Designing a minibinder against a NifU-like protein, one mutant at a time

The target is a NifU-like protein from Bacillota, and the binder is an 83-residue minibinder.

Target sequence: MNEHDKHHAEKEVLDSLHGKYSETVIDHAKNPRNLGSLPKSDGFAQSMSAECGDTLSMWVSVQNDTITRATFWTDGCVPTLASGSITTVLAKGRSVQEAKSISKDEIMEALGGLPEVHEHCAEWAAETLNMAIEDYLELARIKRKNLT
Starting binder, the first parent: SKYIRYIIELFAAIEELPEELREEVKKRLEKLFDLPLKKAREEIKEIEKLVEEQGDYSPDVVEKIREVAEDMLEELEEARRYR

In silico complex, binder last:
């Protein structure tokens, strides 16, 4: 496979993607932000799609009531990968309560929209982040009890 | 995820196929964007069989498709560590 064929193929694929998705979705699918696990995270959640059997995992680190790191992993489709990526970007730097308020609509707006059939990917990302933050809150409550 | 890279590699590999077969395969490849990685790999393996069955001029293409499917399996096994 030569460099010319690879360049032509890349242009064809990107043209096809631009016919379906916004530039922001494509960017976050090609260059996912905060991809990977977070080994010493303060909160973690994993959800599985009943429709497809794919998964979405999210990790958060919290200090002084602020999300300092957020990471994700998924074996889902392009819209799920983009949704997970942008959600971690939106969460970083927010307080715990502000991050819990990140909605499907906010994620959709940040992505520049998604086709209607994929809007559930944004909702799924918001829900999974919320679950990771709830995990943090429960663990923090338990930790305070054990110290007292 | 290397998902888009896999699809680019497949598009490049099939450029050597006869036009009718190449266009049929491209249509199938474009649908992968909407599939999770596991289902995309399953479809890529069906594409491999389709190309292999079509003739002798495709052995290098079949091998490249097979390589991509194996790389996707490795990524799926890595994803299991995050579950």
């Amino acid at each position: 496979m030569n460099e010319h064929d690879k360049h032509h193929a890349e242009k064809e694929v990107l043209d096809s993607l631009h016919g379906k998705y916004s530039e922001t979705v494509i960017d976050h699918a090609k260059n996912p932000r905060n991809l990977g696990s977070l080994p010493k995270s303060d909160g973690f959640a994993q959800s599985m799609s009943a429709e497809c059997g794919d998964t979405l995992s999210m990790w958060v680190s919290v200090q002084n009531d602020t999300i300092t790191r957020a990471t994700f992993w998924t074996d889902g489709c392009v819209p799920t990968l983009a949704s997970g990526s942008i959600t971690t970007v939106l969460a970083k730097g927010r307080s715990v309560q502000e991050a819990k308020s990140i909605s499907k609509d906010e994620i959709m707006e940040a992505l520049g929209g998604l086709p209607e059939v994929h809007e559930h990917c944004a909702e799924w990302a918001a829900e999974t982040l919320n679950m990771a933050i709830e995990d943090y809150l429960e663990l923090a409550r338990i930790k305070r009890k054990n110290l007292t | 995820s290397k998902y888009i890279r896999y699809i680019i590699e497949l598009f490049a590999a099939i450029e050597e196929l006869p036009e009718e077969l190449r266009e049929e395969v491209k249509k199938r490849l474009e649908k992968l964007f909407d599939l999770p990685l596991k289902k995309a790999r399953e479809e890529i393996k069906e594409i491999e069989k389709l190309v292999e069955e079509q003739g002798d001029y495709s052995p290098d293409v079949v091998e490249k498709i097979r390589e991509v499917a194996e790389d996707m399996l490795e990524e799926l096994e890595e994803a299991r560590r995050y579950r």

Every structure and every binding effect described here is computed, not measured, and any of them could be wrong.

1. Would you keep the F33L + L37N variant or drop it?
Result: Drop it; binding is predicted to suffer badly. In the parent, F33 sits in a loop and packs against target residues V13, L17 and V78, while its backbone hydrogen-bonds to the backbone of V78. L37, at helix 3, packs on D75 and pairs with it backbone to backbone. The model can't place the mutant reliably, so there are no new contacts to compare. L33 is smaller and lacks the aromatic ring, and N37 is polar where L37 was greasy; either could hurt, and the pair can't be separated.

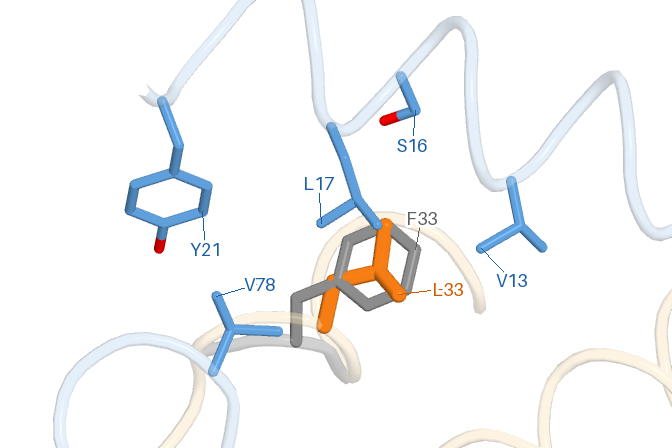
F33L on the binder, with target residues V13, S16, L17, Y21 and V78; the old side chain is gray, the new one orange and the target blue. Dashes in these pictures mark polar contacts in a single prediction; the text goes by what most predictions agree on, which may be fewer bonds.

2. Relative to the parent, would I8T + E30I + L37N be expected to raise or lower binding to the target?
Result: Lower it, most likely. I8, on helix 1, packs on the target's A9, E10 and V13; T8 keeps A9 and E10 but loses V13. On helix 2, I30 still packs on S16 and adds K20. N37 gives up its contacts with D75, and its backbone bonds to D54 instead. Threonine is smaller and more polar than isoleucine, which probably costs some greasy contact, though the three substitutions share the blame.

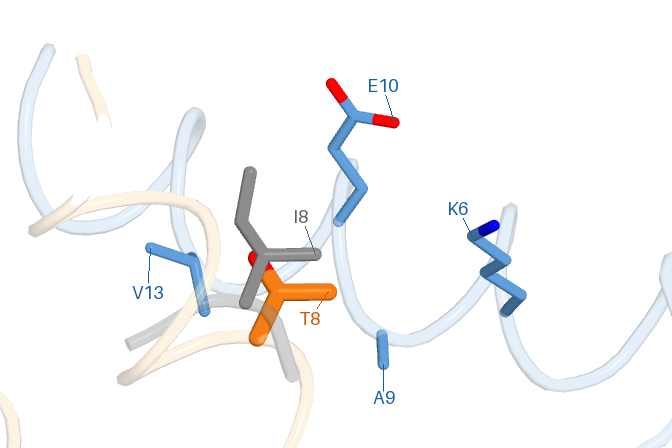
I8T on helix 1 of the binder, beside target residues K6, A9, E10 and V13.

3. If A13Y + Y82F were the only difference from the parent, would binding remain the same?
Result: No, it would be expected to decrease sharply. A13, on helix 1, only grazes the target's M1. Y82, in the loop near the binder's end, packs on S37, W59 and W73, and its backbone hydrogen-bonds to Q46 and S57. The mutant has no dependable predicted pose. Y82F is a mild change that removes a hydroxyl, whereas A13Y adds a great deal of bulk, so a clash at 13 is a reasonable suspicion but no more than that.

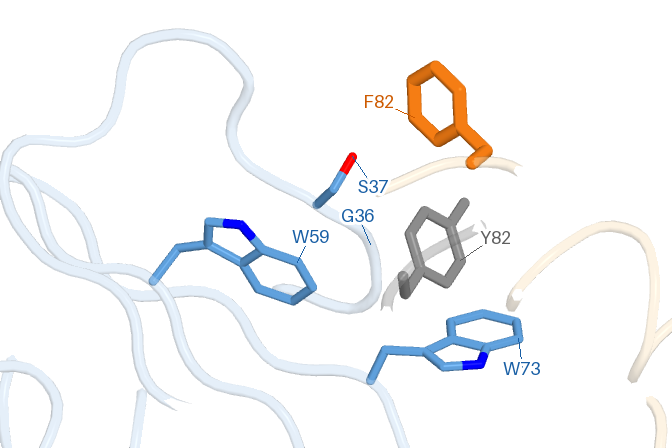
Y82F laid onto the earlier design's pose, with target residues G36, S37, W59 and W73.

4. Would you keep the P36S + Y82L variant or drop it?
Result: Either way; binding isn't predicted to shift, and the parent stays. P36, in the loop before helix 3, packs on the target's C52, D54 and G76. S36 keeps G76 and swaps its packing on D54 for a hydrogen bond. L82 still packs on W59 and W73 but loses S37 and the backbone bonds to Q46 and S57. Leucine is greasy enough to sit against tryptophans without a ring of its own, which may be why the losses look affordable.

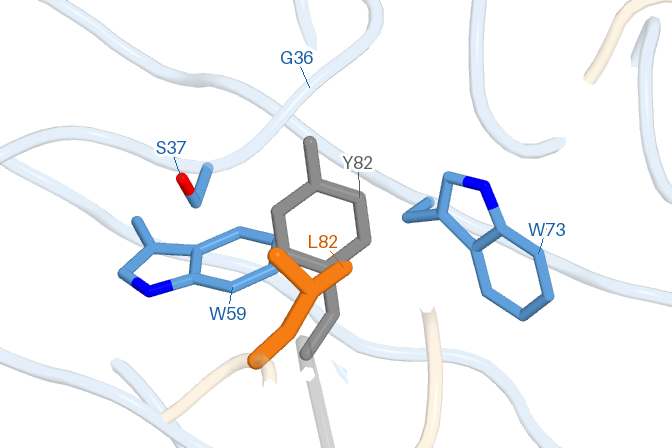
Y82L in the binder's end loop, near target residues G36, S37, W59 and W73.

5. Relative to the parent, would F11L + R83Q be expected to raise or lower binding to the target?
Result: Lower it, most likely, and by a lot. F11, on helix 1, packs on the target's A9, E12 and V13. R83, the last residue, packs on Q46. The model finds no arrangement it trusts for the mutant, so the replacements can't be inspected. Leucine offers less surface than phenylalanine and R83Q removes a positive charge; the prediction doesn't say which matters more.

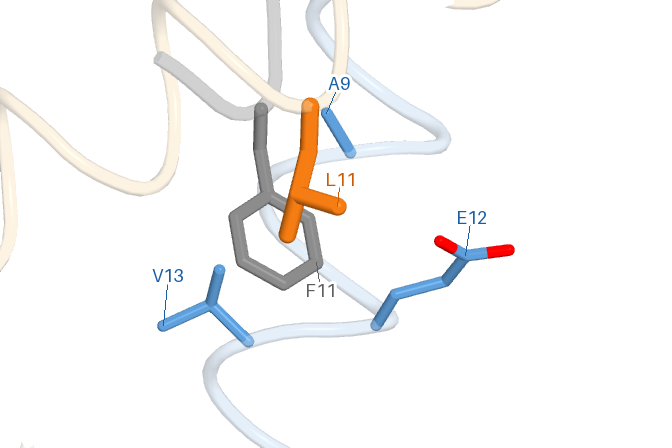
F11L on helix 1 of the binder, facing target residues A9, E12 and V13.

6. If I4M + A79K + R83F were the only difference from the parent, would binding remain the same?
Result: Yes, it would be expected to remain about the same, so the parent is unchanged. On helix 1, M4 keeps the target's L17 and A29 but loses K30. On helix 4, A79 packs only on W73, while K79 also reaches T55 and D75 and forms a salt bridge with D75. F83 still packs on Q46. Elsewhere, S1 loses L81 and Y82 loses W73. The new charge pairing may simply be offset by these losses.

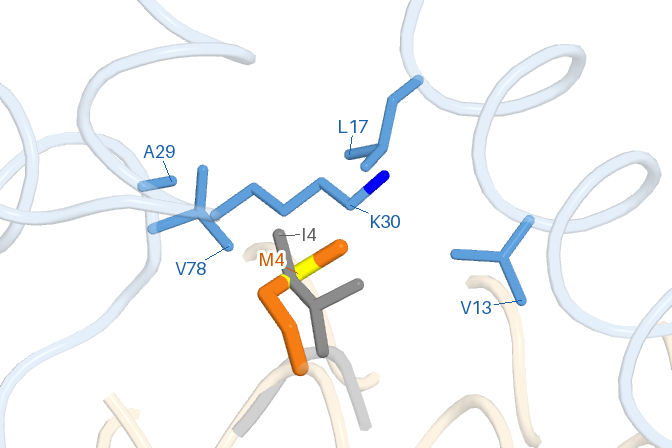
I4M on helix 1 of the binder, with target residues V13, L17, A29, K30 and V78.

7. Would you keep the E9Q + E15Q + E30D variant or drop it?
Result: Drop it; predicted binding suffers badly. E9 and E15 are on helix 1: E9 only brushes the target's M1, and E15 sits near E12, a like charge. E30, on helix 2, packs on S16. No reliable pose emerges for the mutant. Removing the negative charge at 15 ought to ease repulsion, so the contacts don't explain the result. The shorter side chain of D30 may reach S16 less well, but that is only a guess.

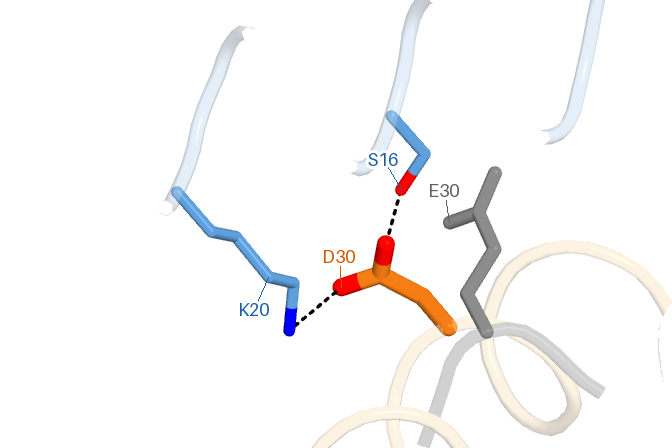
E30D on helix 2 of the binder, near target residues S16 and K20.

8. Relative to the parent, would A79G + Y82L be expected to raise or lower binding to the target?
Result: Raise it, most likely. This mutant becomes the new parent, carrying G79 and L82. G79 now barely meets the target's W73, which A79 packed on. L82 keeps all the packing of Y82, on S37, W59 and W73, though the backbone bonds to Q46 and S57 are gone. Greasy leucine suits the two tryptophans, and the smaller glycine may let the helix end settle. Y82L looked neutral alongside P36S, so the gain can't be pinned on it alone.

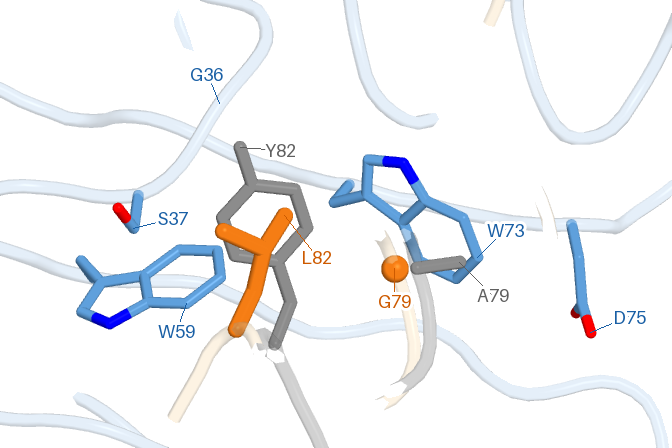
Y82L and A79G near the binder's end, with target residues G36, S37, W59, W73 and D75.

9. If E15K + F33W were the only difference from the parent, would binding remain the same?
Result: No, it would be expected to increase, and both substitutions carry forward into the next parent. E15 sat close to the target's E12, negative beside negative; K15 packs on H8 instead. W33 keeps L17, V78 and the backbone pairing with V78, trading V13 for S16. E30 loses a backbone hydrogen bond to K20. Replacing a like charge with a positive one near acidic residues is a plausible help, but W33 changes at the same time.

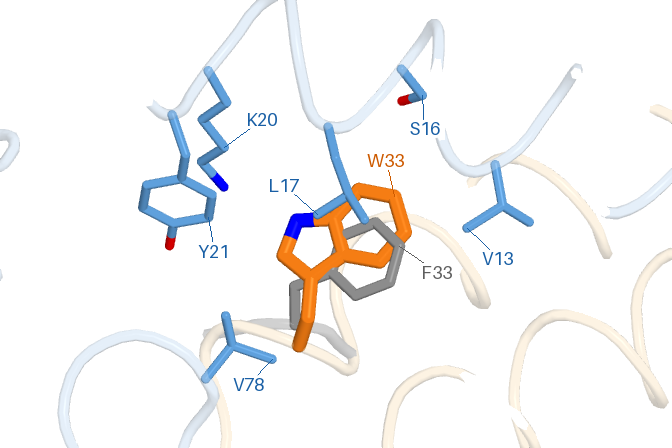
F33W in the binder's loop, with target residues V13, S16, L17, K20, Y21 and V78.

10. Would you keep the L35K + L37F variant or drop it?
Result: Drop it; binding is predicted to suffer. L35, in the loop before helix 3, only grazes the target's G76 and C77, and K35 grazes C77 alone. F37 keeps both the packing on D75 and the backbone pairing with it. W33 even gains V13 and a hydrogen bond to S16, while S1 loses L81 and I7 loses V13. These contacts don't clearly account for the drop; swapping a greasy residue for a charged one at 35 is one possible cost.

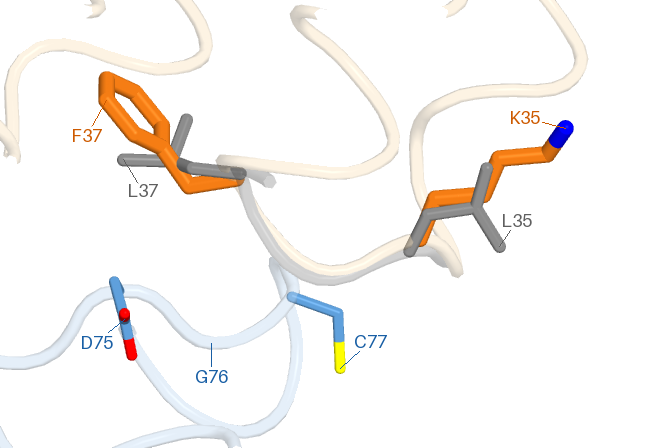
L37F and L35K on the binder, near target residues D75, G76 and C77.

11. Relative to the parent, would W33V + D34S + E75L be expected to raise or lower binding to the target?
Result: Lower it, most likely, and by a wide margin. W33 packs on the target's S16, L17 and V78. Its neighbor D34 forms a salt bridge with K20 and hydrogen bonds to Y21 and H118. E75, on helix 4, lightly touches W73. The mutant's pose is too uncertain to read. S34 cannot form the salt bridge and V33 has no ring, so both loop positions give something up, but their shares are unknown.

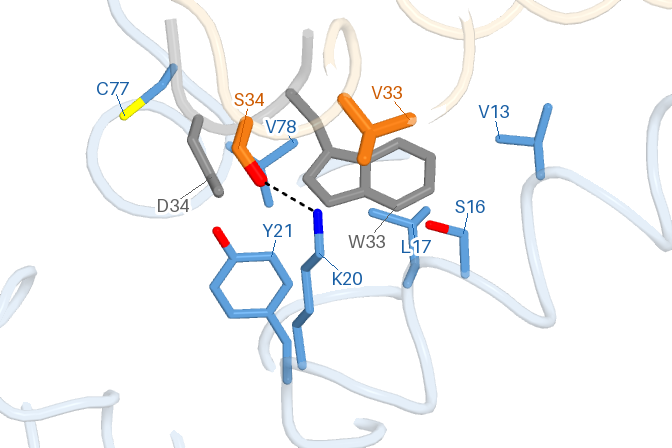
W33V and D34S in the binder's loop, with target residues V13, S16, L17, K20, Y21, C77 and V78.

12. If S1M + L82R were the only difference from the parent, would binding remain the same?
Result: No, it would be expected to decrease. S1, at the start of the chain, packs on the target's L81; M1 of the binder makes only light contact with P32, L35, T74 and D75. L82 packs on S37, W59 and W73, while R82 holds no steady contact at all. K39 gains C52, and I7 loses V13. A charged side chain is a likely misfit among tryptophans, though S1M may contribute.

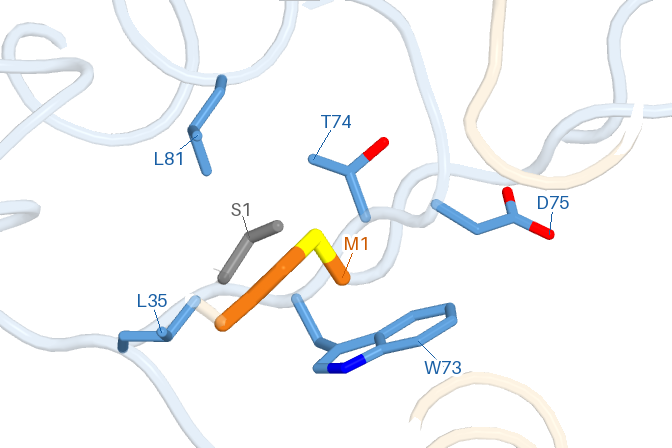
S1M at the start of the binder, with target residues L35, W73, T74, D75 and L81.

13. Would you keep the V25I + W33Y + L76I variant or drop it?
Result: Keep it; binding is predicted to improve, and this mutant is the new parent. Y33 holds the target's L17 and V78 and the backbone pairing with V78, adds K20 and Y21, and hydrogen-bonds to S16. I25, on helix 2, touches nothing on the target, as before, and I76, on helix 4, only grazes W73 and D75. Elsewhere, K15 moves from H8 to a salt bridge with D5, and S1 trades L81 for backbone pairing with T74. Tyrosine offers both a ring and a polar hydroxyl, which plausibly suits this mixed pocket.

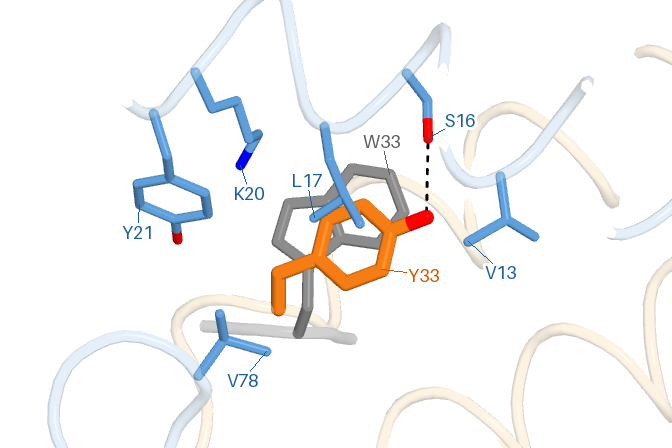
W33Y in the binder's loop, with target residues V13, S16, L17, K20, Y21 and V78.

14. Relative to the parent, would I7L + K38E + R80Q be expected to raise or lower binding to the target?
Result: Lower it, most likely, and severely. R80, on helix 4, is busy: its side chain forms a salt bridge with the target's D75, bonds to the backbone of G53 and packs on W73, while its own backbone bonds to Q46. Q80 merely grazes W73. L7 gains packing on V13, and E38 loses the slight touch K38 had on D75. Glutamine has no charge to offer D75, a likely part of the loss.

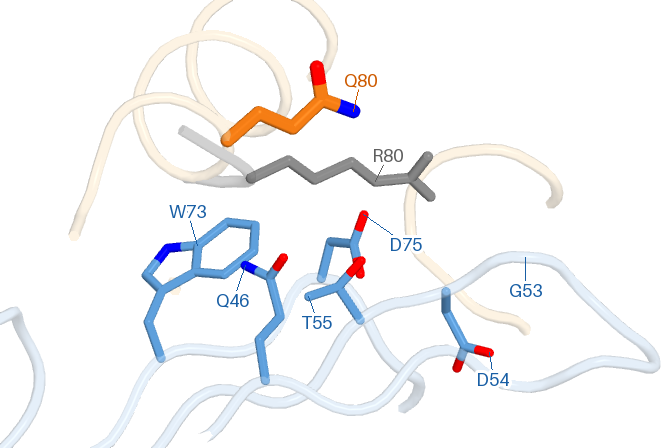
R80Q on helix 4 of the binder, with target residues Q46, G53, D54, T55, W73 and D75.

15. If P36K + L82N were the only difference from the parent, would binding remain the same?
Result: No, it would be expected to decrease by a large amount. K36 keeps the target's D54 and G76 and adds C52, so it loses no listed contact. N82 holds only S37, giving up W59 and W73. S1 also loses its pairing with T74, and E75 its hydrogen bond to W73. Polar asparagine is a poor substitute for leucine beside tryptophans, which may explain part of the fall.

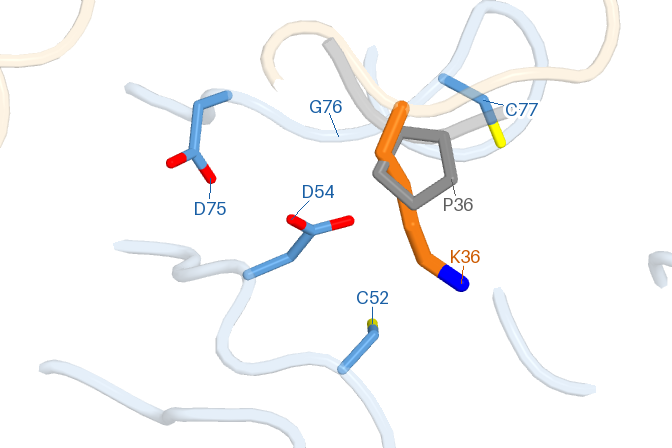
P36K in the binder's loop, with target residues C52, D54, D75, G76 and C77.

16. Would you keep the I76V + L82H variant or drop it?
Result: Drop it; binding is predicted to suffer heavily. V76 packs on the target's D75, a little more firmly than I76 did. H82 keeps S37 and W59 but loses W73, and E75 loses its hydrogen bond to W73 as well. Histidine has a ring, yet it is more polar than leucine, which may weaken its hold here.

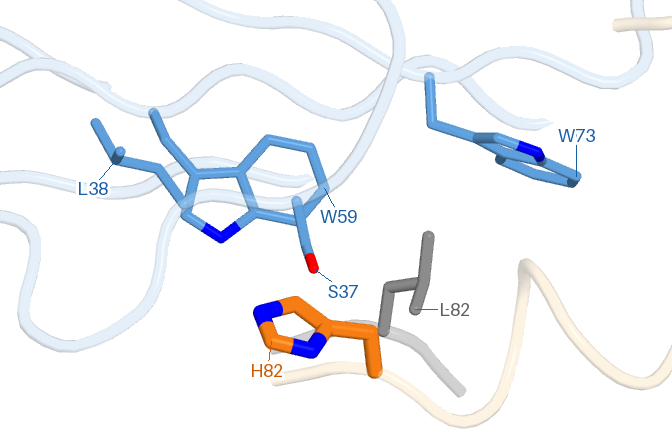
L82H in the binder's end loop, with target residues S37, L38, W59 and W73.

17. Relative to the parent, would F11L + K15I + D34N be expected to raise or lower binding to the target?
Result: Lower it, most likely, by a large amount. L11 keeps the target's A9 but loses E12 and V13. I15 still packs on D5 without the salt bridge. N34 keeps its hydrogen bonds to Y21 and H118 but loses the salt bridge with K20. Two charge pairs vanish together, a likely cost, and the smaller L11 may add to it.

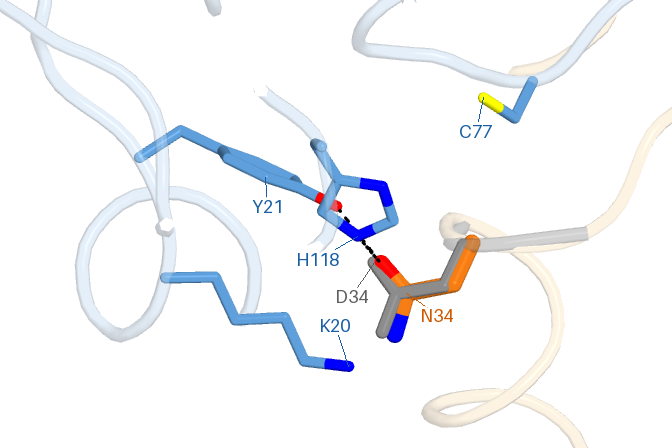
D34N in the binder's loop, with target residues K20, Y21, C77 and H118.

The best design overall is the parent set by mutant 13. It carries E15K, V25I, F33Y, L76I, A79G and Y82L, and is predicted to bind far better than the starting design.

Final binder: SKYIRYIIELFAAIKELPEELREEIKKRLEKLYDLPLKKAREEIKEIEKLVEEQGDYSPDVVEKIREVAEDMLEEIEEGRRLR

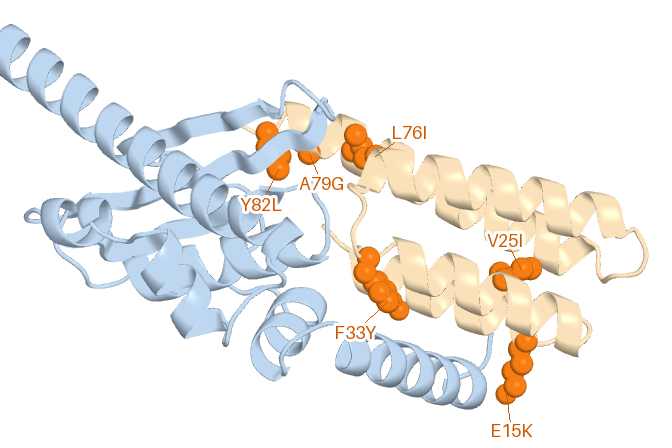
The whole final complex, with the target pale blue, the binder pale orange and the side chains that differ from the start as orange spheres.

What does this target want from a binder? The predictions favor an aromatic residue at 33, against L17 and V78. Tyrosine, with its added bond to S16, is in the best design, while leucine and valine appear only in mutants that fall far behind. Next to it, aspartate at 34 answers the target's K20; serine and asparagine both lose that charge, always in company with other changes.

On helix 1, keep I8 and F11 greasy and large against A9 and V13, and put a positive charge at 15, near D5 and E12. On helix 4, keep arginine at 80 for D75 and W73. At 82, leucine suits W59 and W73; arginine, asparagine and histidine all accompany losses, and phenylalanine remains unresolved. Leucine at 37 is the safest choice beside D75, since asparagine and phenylalanine appear only in weaker mutants.

Avoid trimming the greasy contacts or discarding the charge pairs. Most of these substitutions were tried in groups, so treat each lesson as a strong hint, not a proven rule.